Nanobody substitutions against an XRE-family transcriptional regulator

The target is a Streptomycetaceae transcriptional regulator with an XRE-family helix-turn-helix domain.

Target sequence: MSNIRLSREVVERHARRSGDTSNRLISARTGIHEATLSHLFSGRRSPSLEVALLISNAYGTTVNELLQNAA

Starting nanobody, numbered sequentially along the chain: EVQLVESGGGLVQAGGSLGLSCSASGLTSPPLAMGWYRQAPGKQREFVARINRYGGTNYADTVKGRFTISRDNAKNTVYLQMNSLKPEDTAVYYCSSFGYSGVEYWGQGTLVTVSS

In silico complex, binder last:
């Protein structure tokens, strides 16, 4: 099984382009709690389908762009 | 059959306010997000505002501070309060719904005309 994670670099790139320069601002735009974002960005948690879809919708991108294999 | 029905469009003077609403029916699951887009004559459709099921919101830069998106706790209904309207806000406003399928559904639109 692959060990899929959220790409912090890709999410932060989209966030910066939208003016979201902090996890608080990303949380406000996506509706994902800051603590959850922290765990996702650290690679501790895999994103759920719902989380991936919410981020993709908020920043106008695809789920596939947001994901990476764990190292 | 999925249907999104917008209402509240009309003619308003510059500086005025107008409220839009949108009801979604026929959805197989609750939407993850609902939103508003607009299209002025001869222009491409542009994003206006979005709210997700957790209350996260975002707005186009051109409407921040003037427009407020909200949702009904009974769900599947979204509202757009438009204040300090400008002639540039004149457009057909479309409601959208986004769900677990990744498919975005659209309404037929409601015309907002802002006269100077």
């Amino acid at each position: 099984m692959s060990n899929i994670r959220l790409s912090r670099e890709v999410v932060e790139r989209h966030a910066r382009r939208s003016g979201d320069t902090s996890n608080r601002l990303i949380s406000a735009r996506t509706g994902i709690h800051e603590a959850t974002l922290s765990h996702l960005f650290s690679g501790r948690r895999s994103p759920s389908l719902e989380v991936a879809l919410l981020i993709s919708n908020a920043y106008g991108t695809t789920v596939n762009e947001l994901l990476q294999n764990a190292a | 059959e999925v249907q999104l029905v917008e209402s509240g469009g009309g003619l308003v003077q510059a500086g005025g306010s107008l409220g839009l609403s949108c009801s979604a029916s026929g959805l197989t699951s609750p939407p993850l997000a609902m939103g508003w887009y607009r299209q002025a004559p001869g222009k491409q459709r542009e994003f206006v505002a979005r709210i997700n099921r957790y209350g996260g919101t975002n707005y186009a830069d051109t409407v921040k501070g003037r427009f407020t998106i909200s949702r009904d706790n009974a769900k599947n209904t979204v509202y757009l309060q438009m204040n300090s309207l400008k002639p540039e806000d004149t457009a057909v406003y479309y409601c959208s719904s986004f769900g677990y399928s990744g498919v975005e559904y659209w309404g037929q639109g409601t015309l907002v005309t802002v006269s100077s």

All structures and binding effects here are computed estimates that await confirmation by experiment.

Round 1. L32D+R50Y replaces the binder's Leu32 (CDR1), which packs against target Glu50 and Leu53, and its Arg50 (CDR2), which hydrogen-bonds to target Asn57. Interaction with the target is predicted to be disfavoured relative to the parent sequence, the best design so far. No reliable pose emerges. Aspartate probably suits neither the acidic nor the hydrophobic neighbour of Leu32, although either substitution could be responsible.

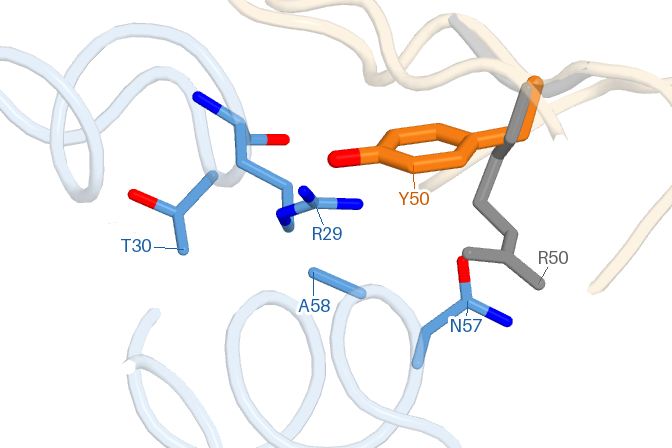
R50Y overlaid near target Arg29, Thr30, Asn57 and Ala58, with the old side chain gray, the new one orange and target residues blue. Each close-up shows one of several predicted models, with close polar atoms joined by dashes; the text goes by what most predictions agree on, which may be fewer bonds.

Round 2. A33H+G56I alters binder Ala33, which grazes target Asn57, and binder Gly56, which skims target Ala28 to Gly31. In the model, the binder appears to bind about as tightly, and the parent sequence stays. The pose shifts, and Ile56 finds no lasting contact. Binder His33 and Glu104 now hydrogen-bond to target Asn57, while binder Arg50 switches to the backbone of target Arg29. Gains and losses seem to cancel.

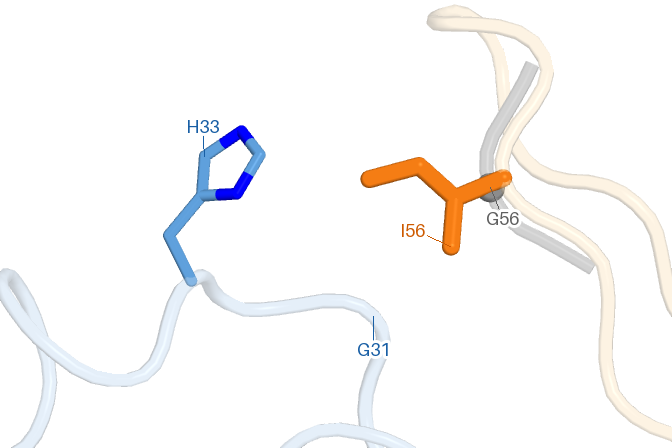
G56I in an overlay with target Gly31 and His33.

Round 3. R53D+G102W changes binder Arg53, salt-bridged to target Glu50, and Gly102 in CDR3, which has no stable contact. The variant is a worse predicted binder than the parent sequence. Its placement is uncertain, but reversing the charge beside target Glu50 plausibly turns attraction into repulsion. The tryptophan's share is unknown.

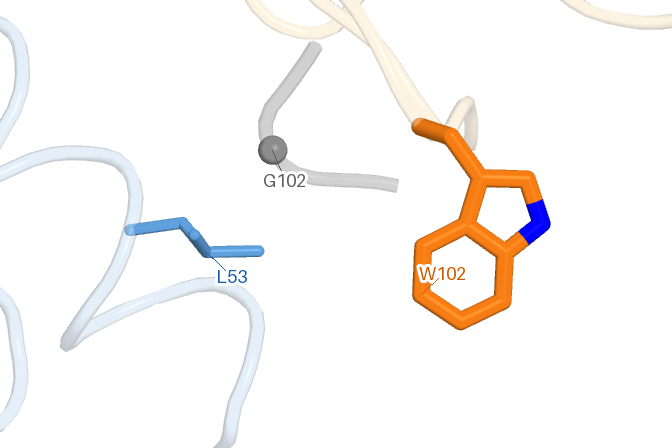
G102W overlaid near target Leu53.

Round 4. R50T+F98L replaces binder Arg50, a hydrogen-bonding partner of target Asn57, and binder Phe98, which lies against target Leu53 and Asn57. Predicted affinity falls, and the complex cannot be modelled with confidence. Both substitutions remove bulk around target Asn57, which may leave that part of the helix poorly covered.

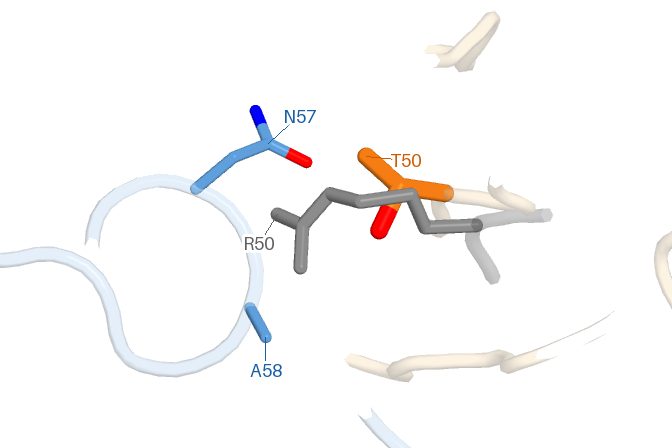
R50T with target Asn57 and Ala58.

Round 5. L32R+T57I changes binder Leu32, next to target Glu50 and Leu53, and binder Thr57, whose backbone hydrogen-bonds to that of target Ala28. Binding is predicted to be disfavoured, with no dependable pose. Arginine could in principle pair with target Glu50, but this position may need hydrophobic packing more than a complementary charge. An effect of Ile57 cannot be excluded.

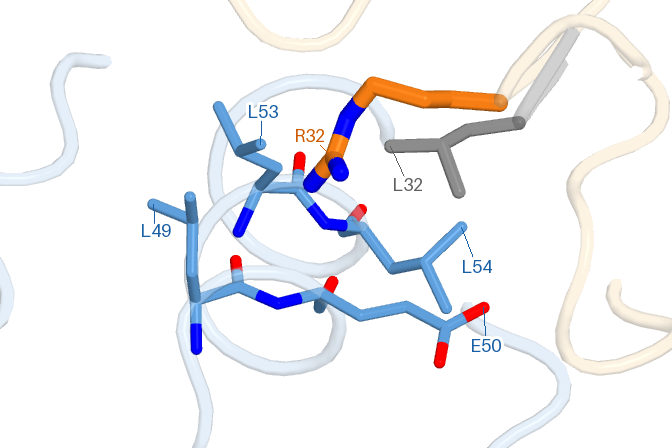
L32R overlaid near target Leu49, Glu50, Leu53 and Leu54.

Round 6. N58V+Y100W replaces binder Asn58, which touches target Arg29 and bonds to the backbone of target Ala58, and binder Tyr100, which packs on and hydrogen-bonds to target Glu50. The modelled binder appears to hold about as tightly, so the parent sequence is retained. Val58 still rests on target Arg29, and Trp100 covers target Leu49 and Glu50. Both hydrogen bonds disappear, suggesting that packing can stand in for them.

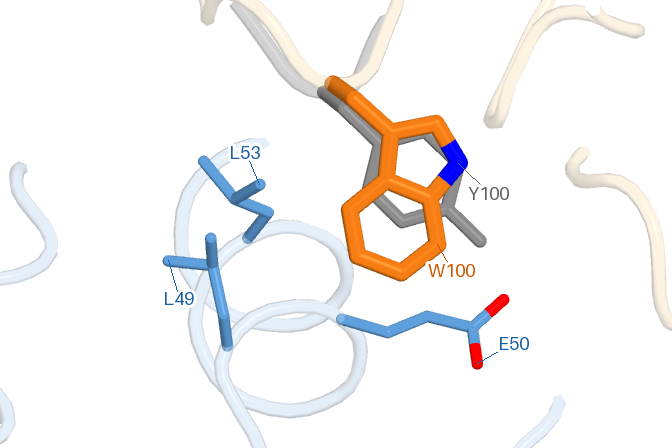
Y100W with target Leu49, Glu50 and Leu53.

Round 7. N52Q+E104R changes binder Asn52, which bonds to the backbone of target Thr30 and packs on target Leu54, and Glu104 in CDR3, which has no persistent contact. The variant is a better predicted binder and becomes the parent sequence. Gln52, one methylene longer, keeps both contacts and adds hydrogen bonds to target Asn57 and the Leu54 backbone. Arg104 also bonds to target Asn57, while binder Arg50 loses its bond to that side chain. Longer hydrogen-bond donors seem to reach this helix more readily, though the two contributions cannot be separated.

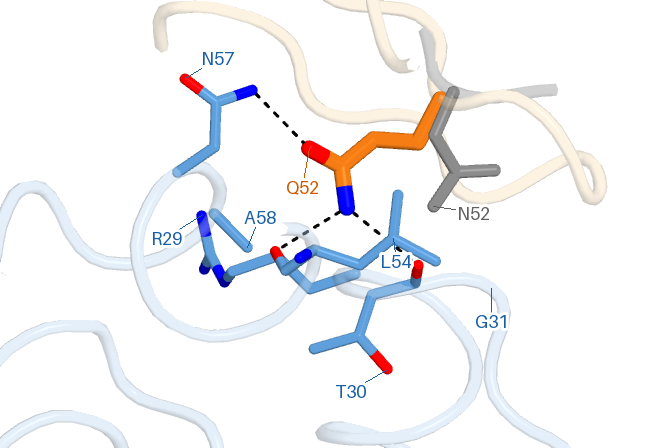
N52Q with target Arg29, Thr30, Gly31, Leu54, Asn57 and Ala58.

Round 8. L32R+R53S replaces binder Leu32, packed against target Glu50 and Leu53, and binder Arg53, the salt-bridge partner of that glutamate. Predicted affinity falls sharply, and no credible pose is found. Moving the positive charge to position 32 apparently does not make up for the interactions given up.

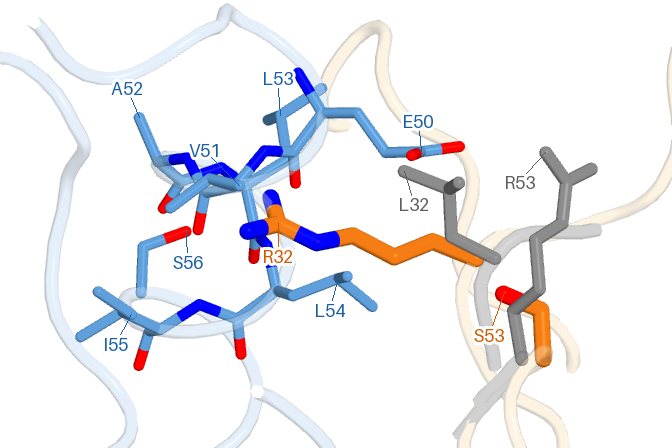
L32R+R53S overlaid near target Glu50 to Ser56.

Round 9. Y54L+Y100W replaces two binder tyrosines that hydrogen-bond to target Glu50; Tyr54 also packs on target Gly31, Glu50 and Leu54. Interaction is predicted to be strongly disfavoured, and the pose is unresolved. Trp100 is tolerated in round 6, so suspicion falls on Leu54 in the binder or on losing both hydroxyl groups at once.

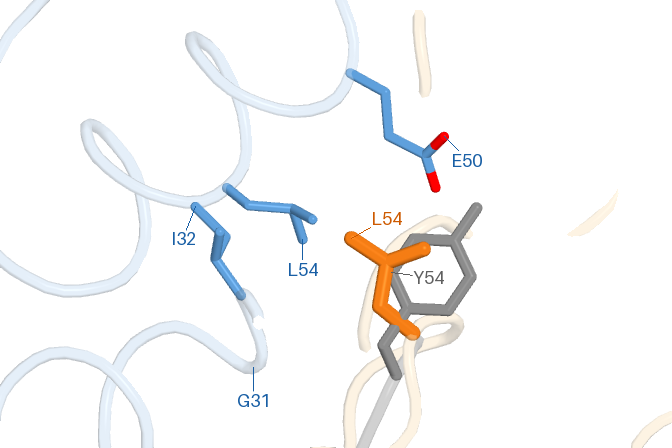
Y54L with target Gly31, Ile32, Glu50 and Leu54.

Round 10. L32A+F98Y alters binder Leu32 and Phe98, which both rest on target Leu53. The binder is expected to bind far less tightly and cannot be placed reliably. Alanine shrinks the hydrophobic cover over that leucine, while tyrosine adds a hydroxyl that may be hard to accommodate nearby.

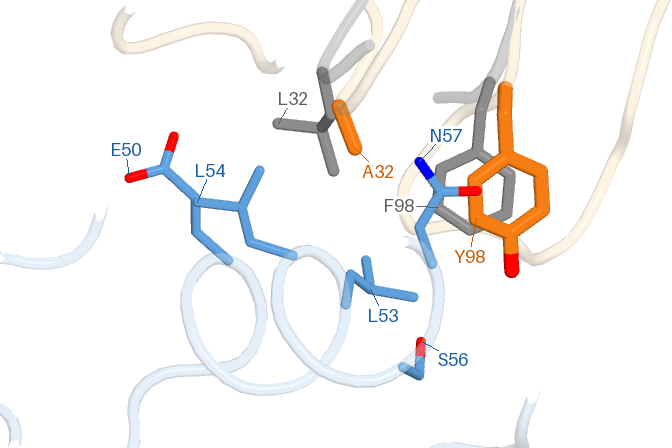
L32A+F98Y overlaid near target Glu50, Leu53, Leu54, Ser56 and Asn57.

Round 11. Q52D+F98Y changes binder Gln52, which hydrogen-bonds to target Thr30, Leu54 and Asn57, and binder Phe98, beside target Leu53 and Asn57. The variant is a much worse predicted binder than the parent sequence, without a settled pose. Aspartate is shorter than glutamine and cannot donate hydrogen bonds to backbone carbonyls, a likely cost on top of any from Tyr98.

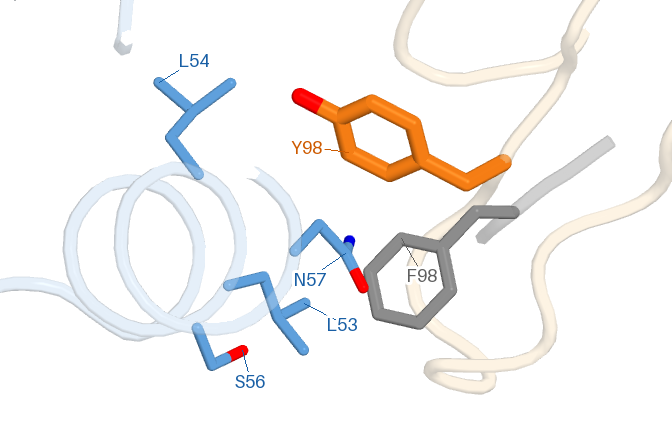
F98Y with target Leu53, Leu54, Ser56 and Asn57.

Round 12. Y54R+Y100K puts basic residues in place of the two binder tyrosines bonded to target Glu50. Computed affinity drops steeply, and no trustworthy complex forms. Although the charges complement the glutamate, flexible chains may be unable to replace the packing of both rings together.

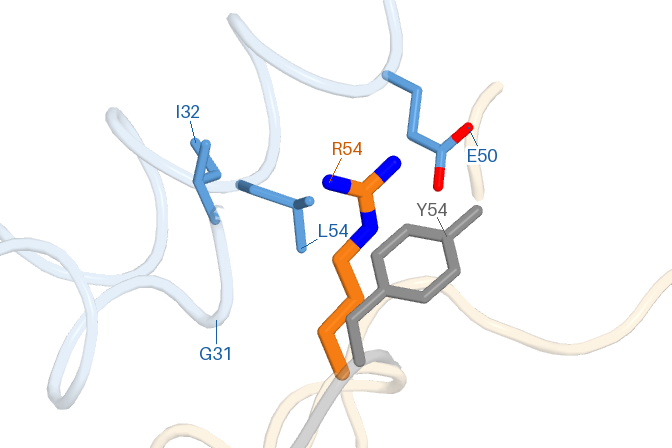
Y54R with target Gly31, Ile32, Glu50 and Leu54.

Round 13. G56A+N58F replaces binder Gly56, lightly touching target Ala28 to Gly31, and binder Asn58, which now hydrogen-bonds to and packs on target Arg29. Binding is predicted to be disfavoured. With no dependable pose, contacts cannot explain the result or assign it to either substitution.

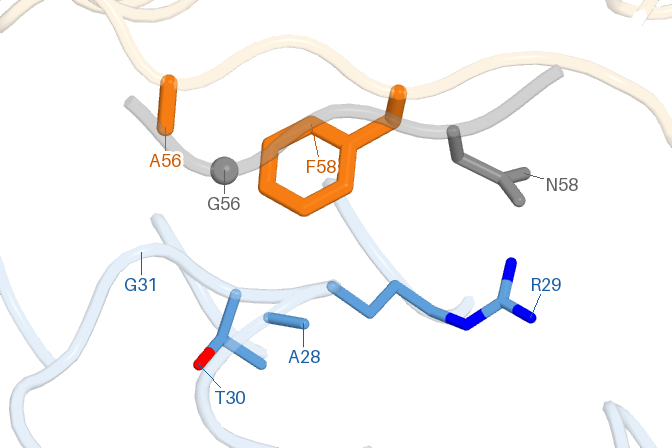
G56A+N58F with target Ala28, Arg29, Thr30 and Gly31.

Round 14. Q52N+R53I changes binder Gln52, bonded to target Thr30, Leu54 and Asn57, and binder Arg53, paired with target Glu50. The binder is expected to bind less tightly, and its position is uncertain. Returning to asparagine presumably gives up the reach gained in round 7, while isoleucine cannot form a salt bridge.

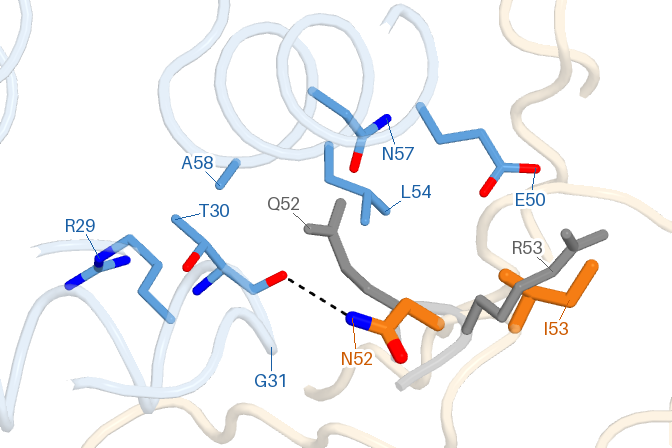
Q52N+R53I with target Arg29 to Gly31, Glu50, Leu54, Asn57 and Ala58.

Round 15. L32Y+T57Y places tyrosines at binder Leu32, against target Glu50 and Leu53, and binder Thr57, which pairs with target Ala28 through its backbone. The variant is a far worse predicted binder, lacking a reliable pose. A ring may fit poorly in the leucine's space, though Tyr57 could also disturb the backbone pairing.

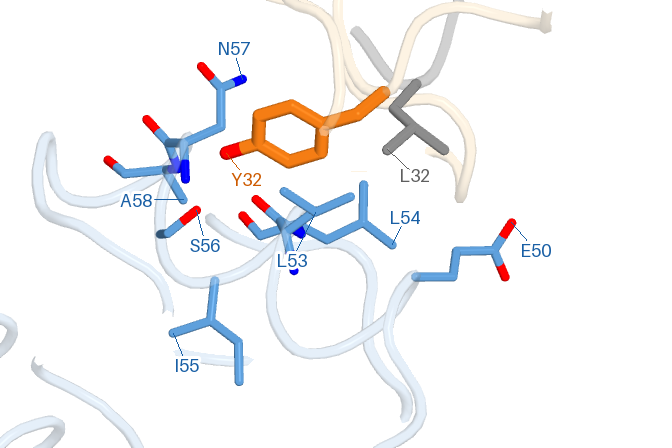
L32Y overlaid near target Glu50 and Leu53 to Ala58.

Round 16. L32K+G56I again replaces binder Leu32, on target Glu50 and Leu53, along with binder Gly56, at the edge of target Ala28 to Gly31. Predicted affinity falls sharply, and the pose is undetermined. Ile56 is tolerated in a different background in round 2, making lysine beside the target's leucine the likelier cause.

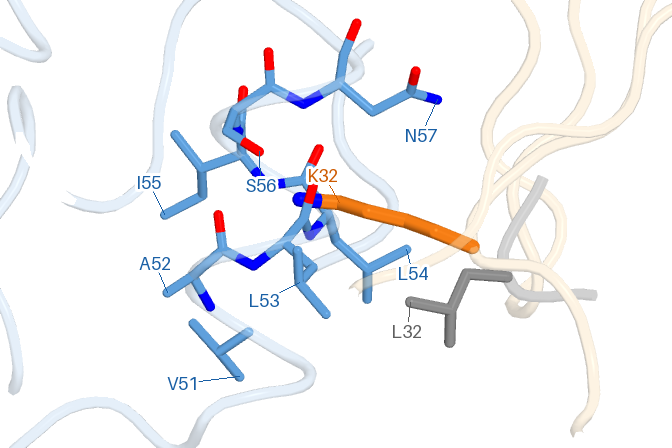
L32K overlaid near target Val51 to Asn57.

Round 17. R50N+G56W changes binder Arg50, which now bonds to the backbone of target Ala58 and sits near the like charge of target Arg29, and binder Gly56, which only brushes target Ala28 to Gly31. Interaction is predicted to be favoured, and the variant becomes the parent sequence. Asn50 hydrogen-bonds to target Asn57, while Trp56 packs on target Ala28 and Gly31 and bonds to the Ala28 backbone. Relief of repulsion and a broad ring over small residues probably both help.

Elsewhere, binder Leu32 gains target Leu54, binder Tyr100 gains target Leu53, and binder Arg104 adds a bond to the backbone of target Asn57. Binder Gln52 loses its bonds to target Leu54 and Asn57, and binder Arg53 loses its salt bridge, so these appear dispensable here.

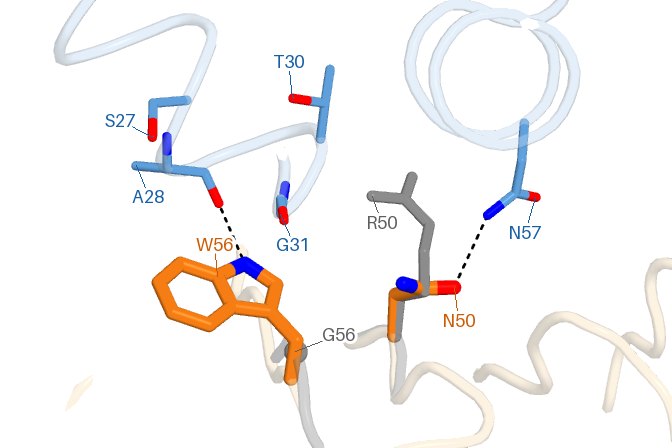
R50N+G56W in an overlay with target Ser27, Ala28, Thr30, Gly31 and Asn57.

Round 18. L32F+F98Y replaces binder Leu32, now against target Glu50, Leu53 and Leu54, and binder Phe98, against target Leu53, Ser56 and Asn57. The binder is expected to bind much less tightly, with no convincing pose. Both substitutions add bulk around target Leu53, suggesting that shape matters there as well as hydrophobicity.

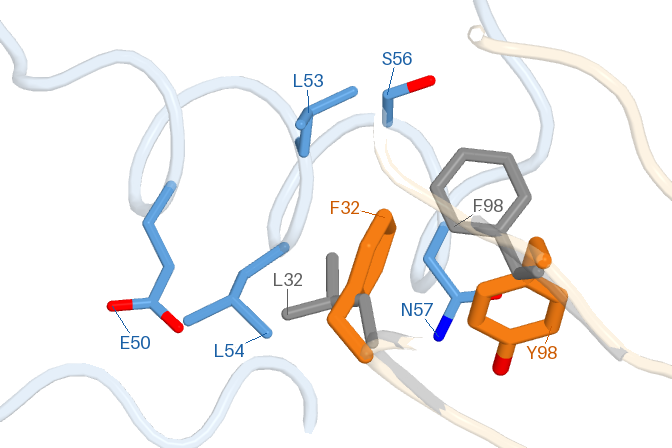
L32F+F98Y overlaid near target Glu50, Leu53, Leu54, Ser56 and Asn57.

Round 19. Y54K+N58F changes binder Tyr54, by now only grazing target Glu50, and binder Asn58, which rests on target Arg29. The variant is a far better predicted binder and replaces the parent sequence. Phe58 packs on target Ala28 and Arg29, Lys54 has no stable contact, and binder Tyr100 loses its hydrogen bond to target Glu50. The added aromatic packing is a plausible cause, although Lys54 may contribute long-range attraction. The contrast with rounds 9, 12 and 13 suggests that context matters: Tyr54 has little left to lose, and Phe58 now accompanies Trp56.

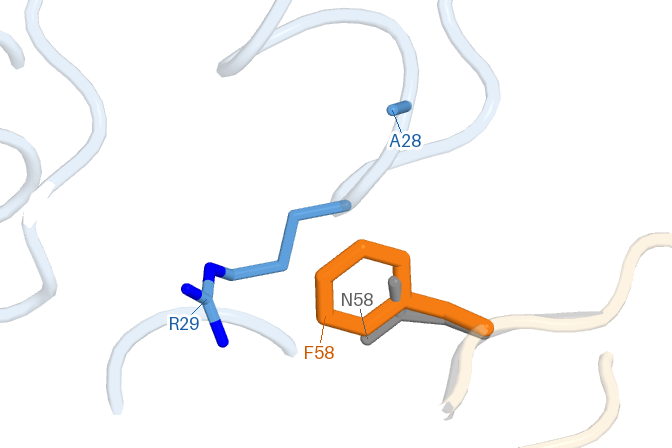
N58F with target Ala28 and Arg29.

The best design overall carries R50N+N52Q+Y54K+G56W+N58F+E104R. It is predicted to bind far better than the starting nanobody, through a confidently modelled interface.

Final sequence: EVQLVESGGGLVQAGGSLGLSCSASGLTSPPLAMGWYRQAPGKQREFVANIQRKGWTFYADTVKGRFTISRDNAKNTVYLQMNSLKPEDTAVYYCSSFGYSGVRYWGQGTLVTVSS

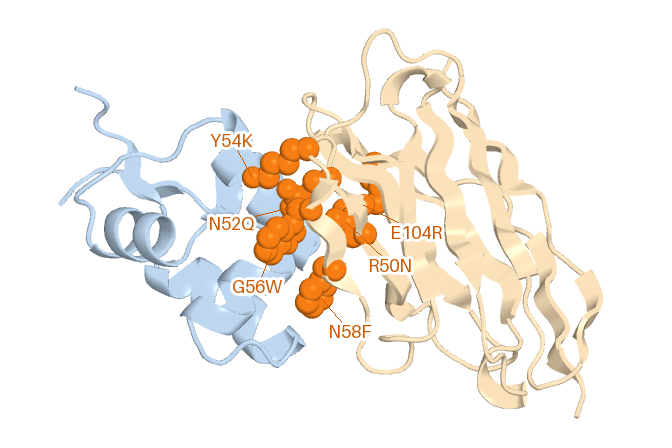
The final complex, with the target pale blue, the binder pale orange and side chains that differ from the start as orange spheres.

For this target, the predictions favour hydrophobic cover of Leu53 and Leu54, supplied mainly by binder Leu32, Phe98 and Tyr100. They also favour aromatic residues at binder positions 56 and 58, lying over target Ala28, Arg29 and Gly31. The polar anchors are binder Asn50 and Arg104, bonded to target Asn57, and binder Gln52, bonded to the backbone of target Thr30. Salt bridges and hydrogen bonds to target Glu50 appear unnecessary in the final arrangement.

The predictions argue against replacing binder Leu32 or Phe98, shortening Gln52, or placing a positive charge beside target Arg29. Variants replacing binder Arg53 or Thr57 also fare poorly, although neither residue makes a steady contact in the final model. Because every substitution is tested in a pair, these preferences for individual positions remain inferences.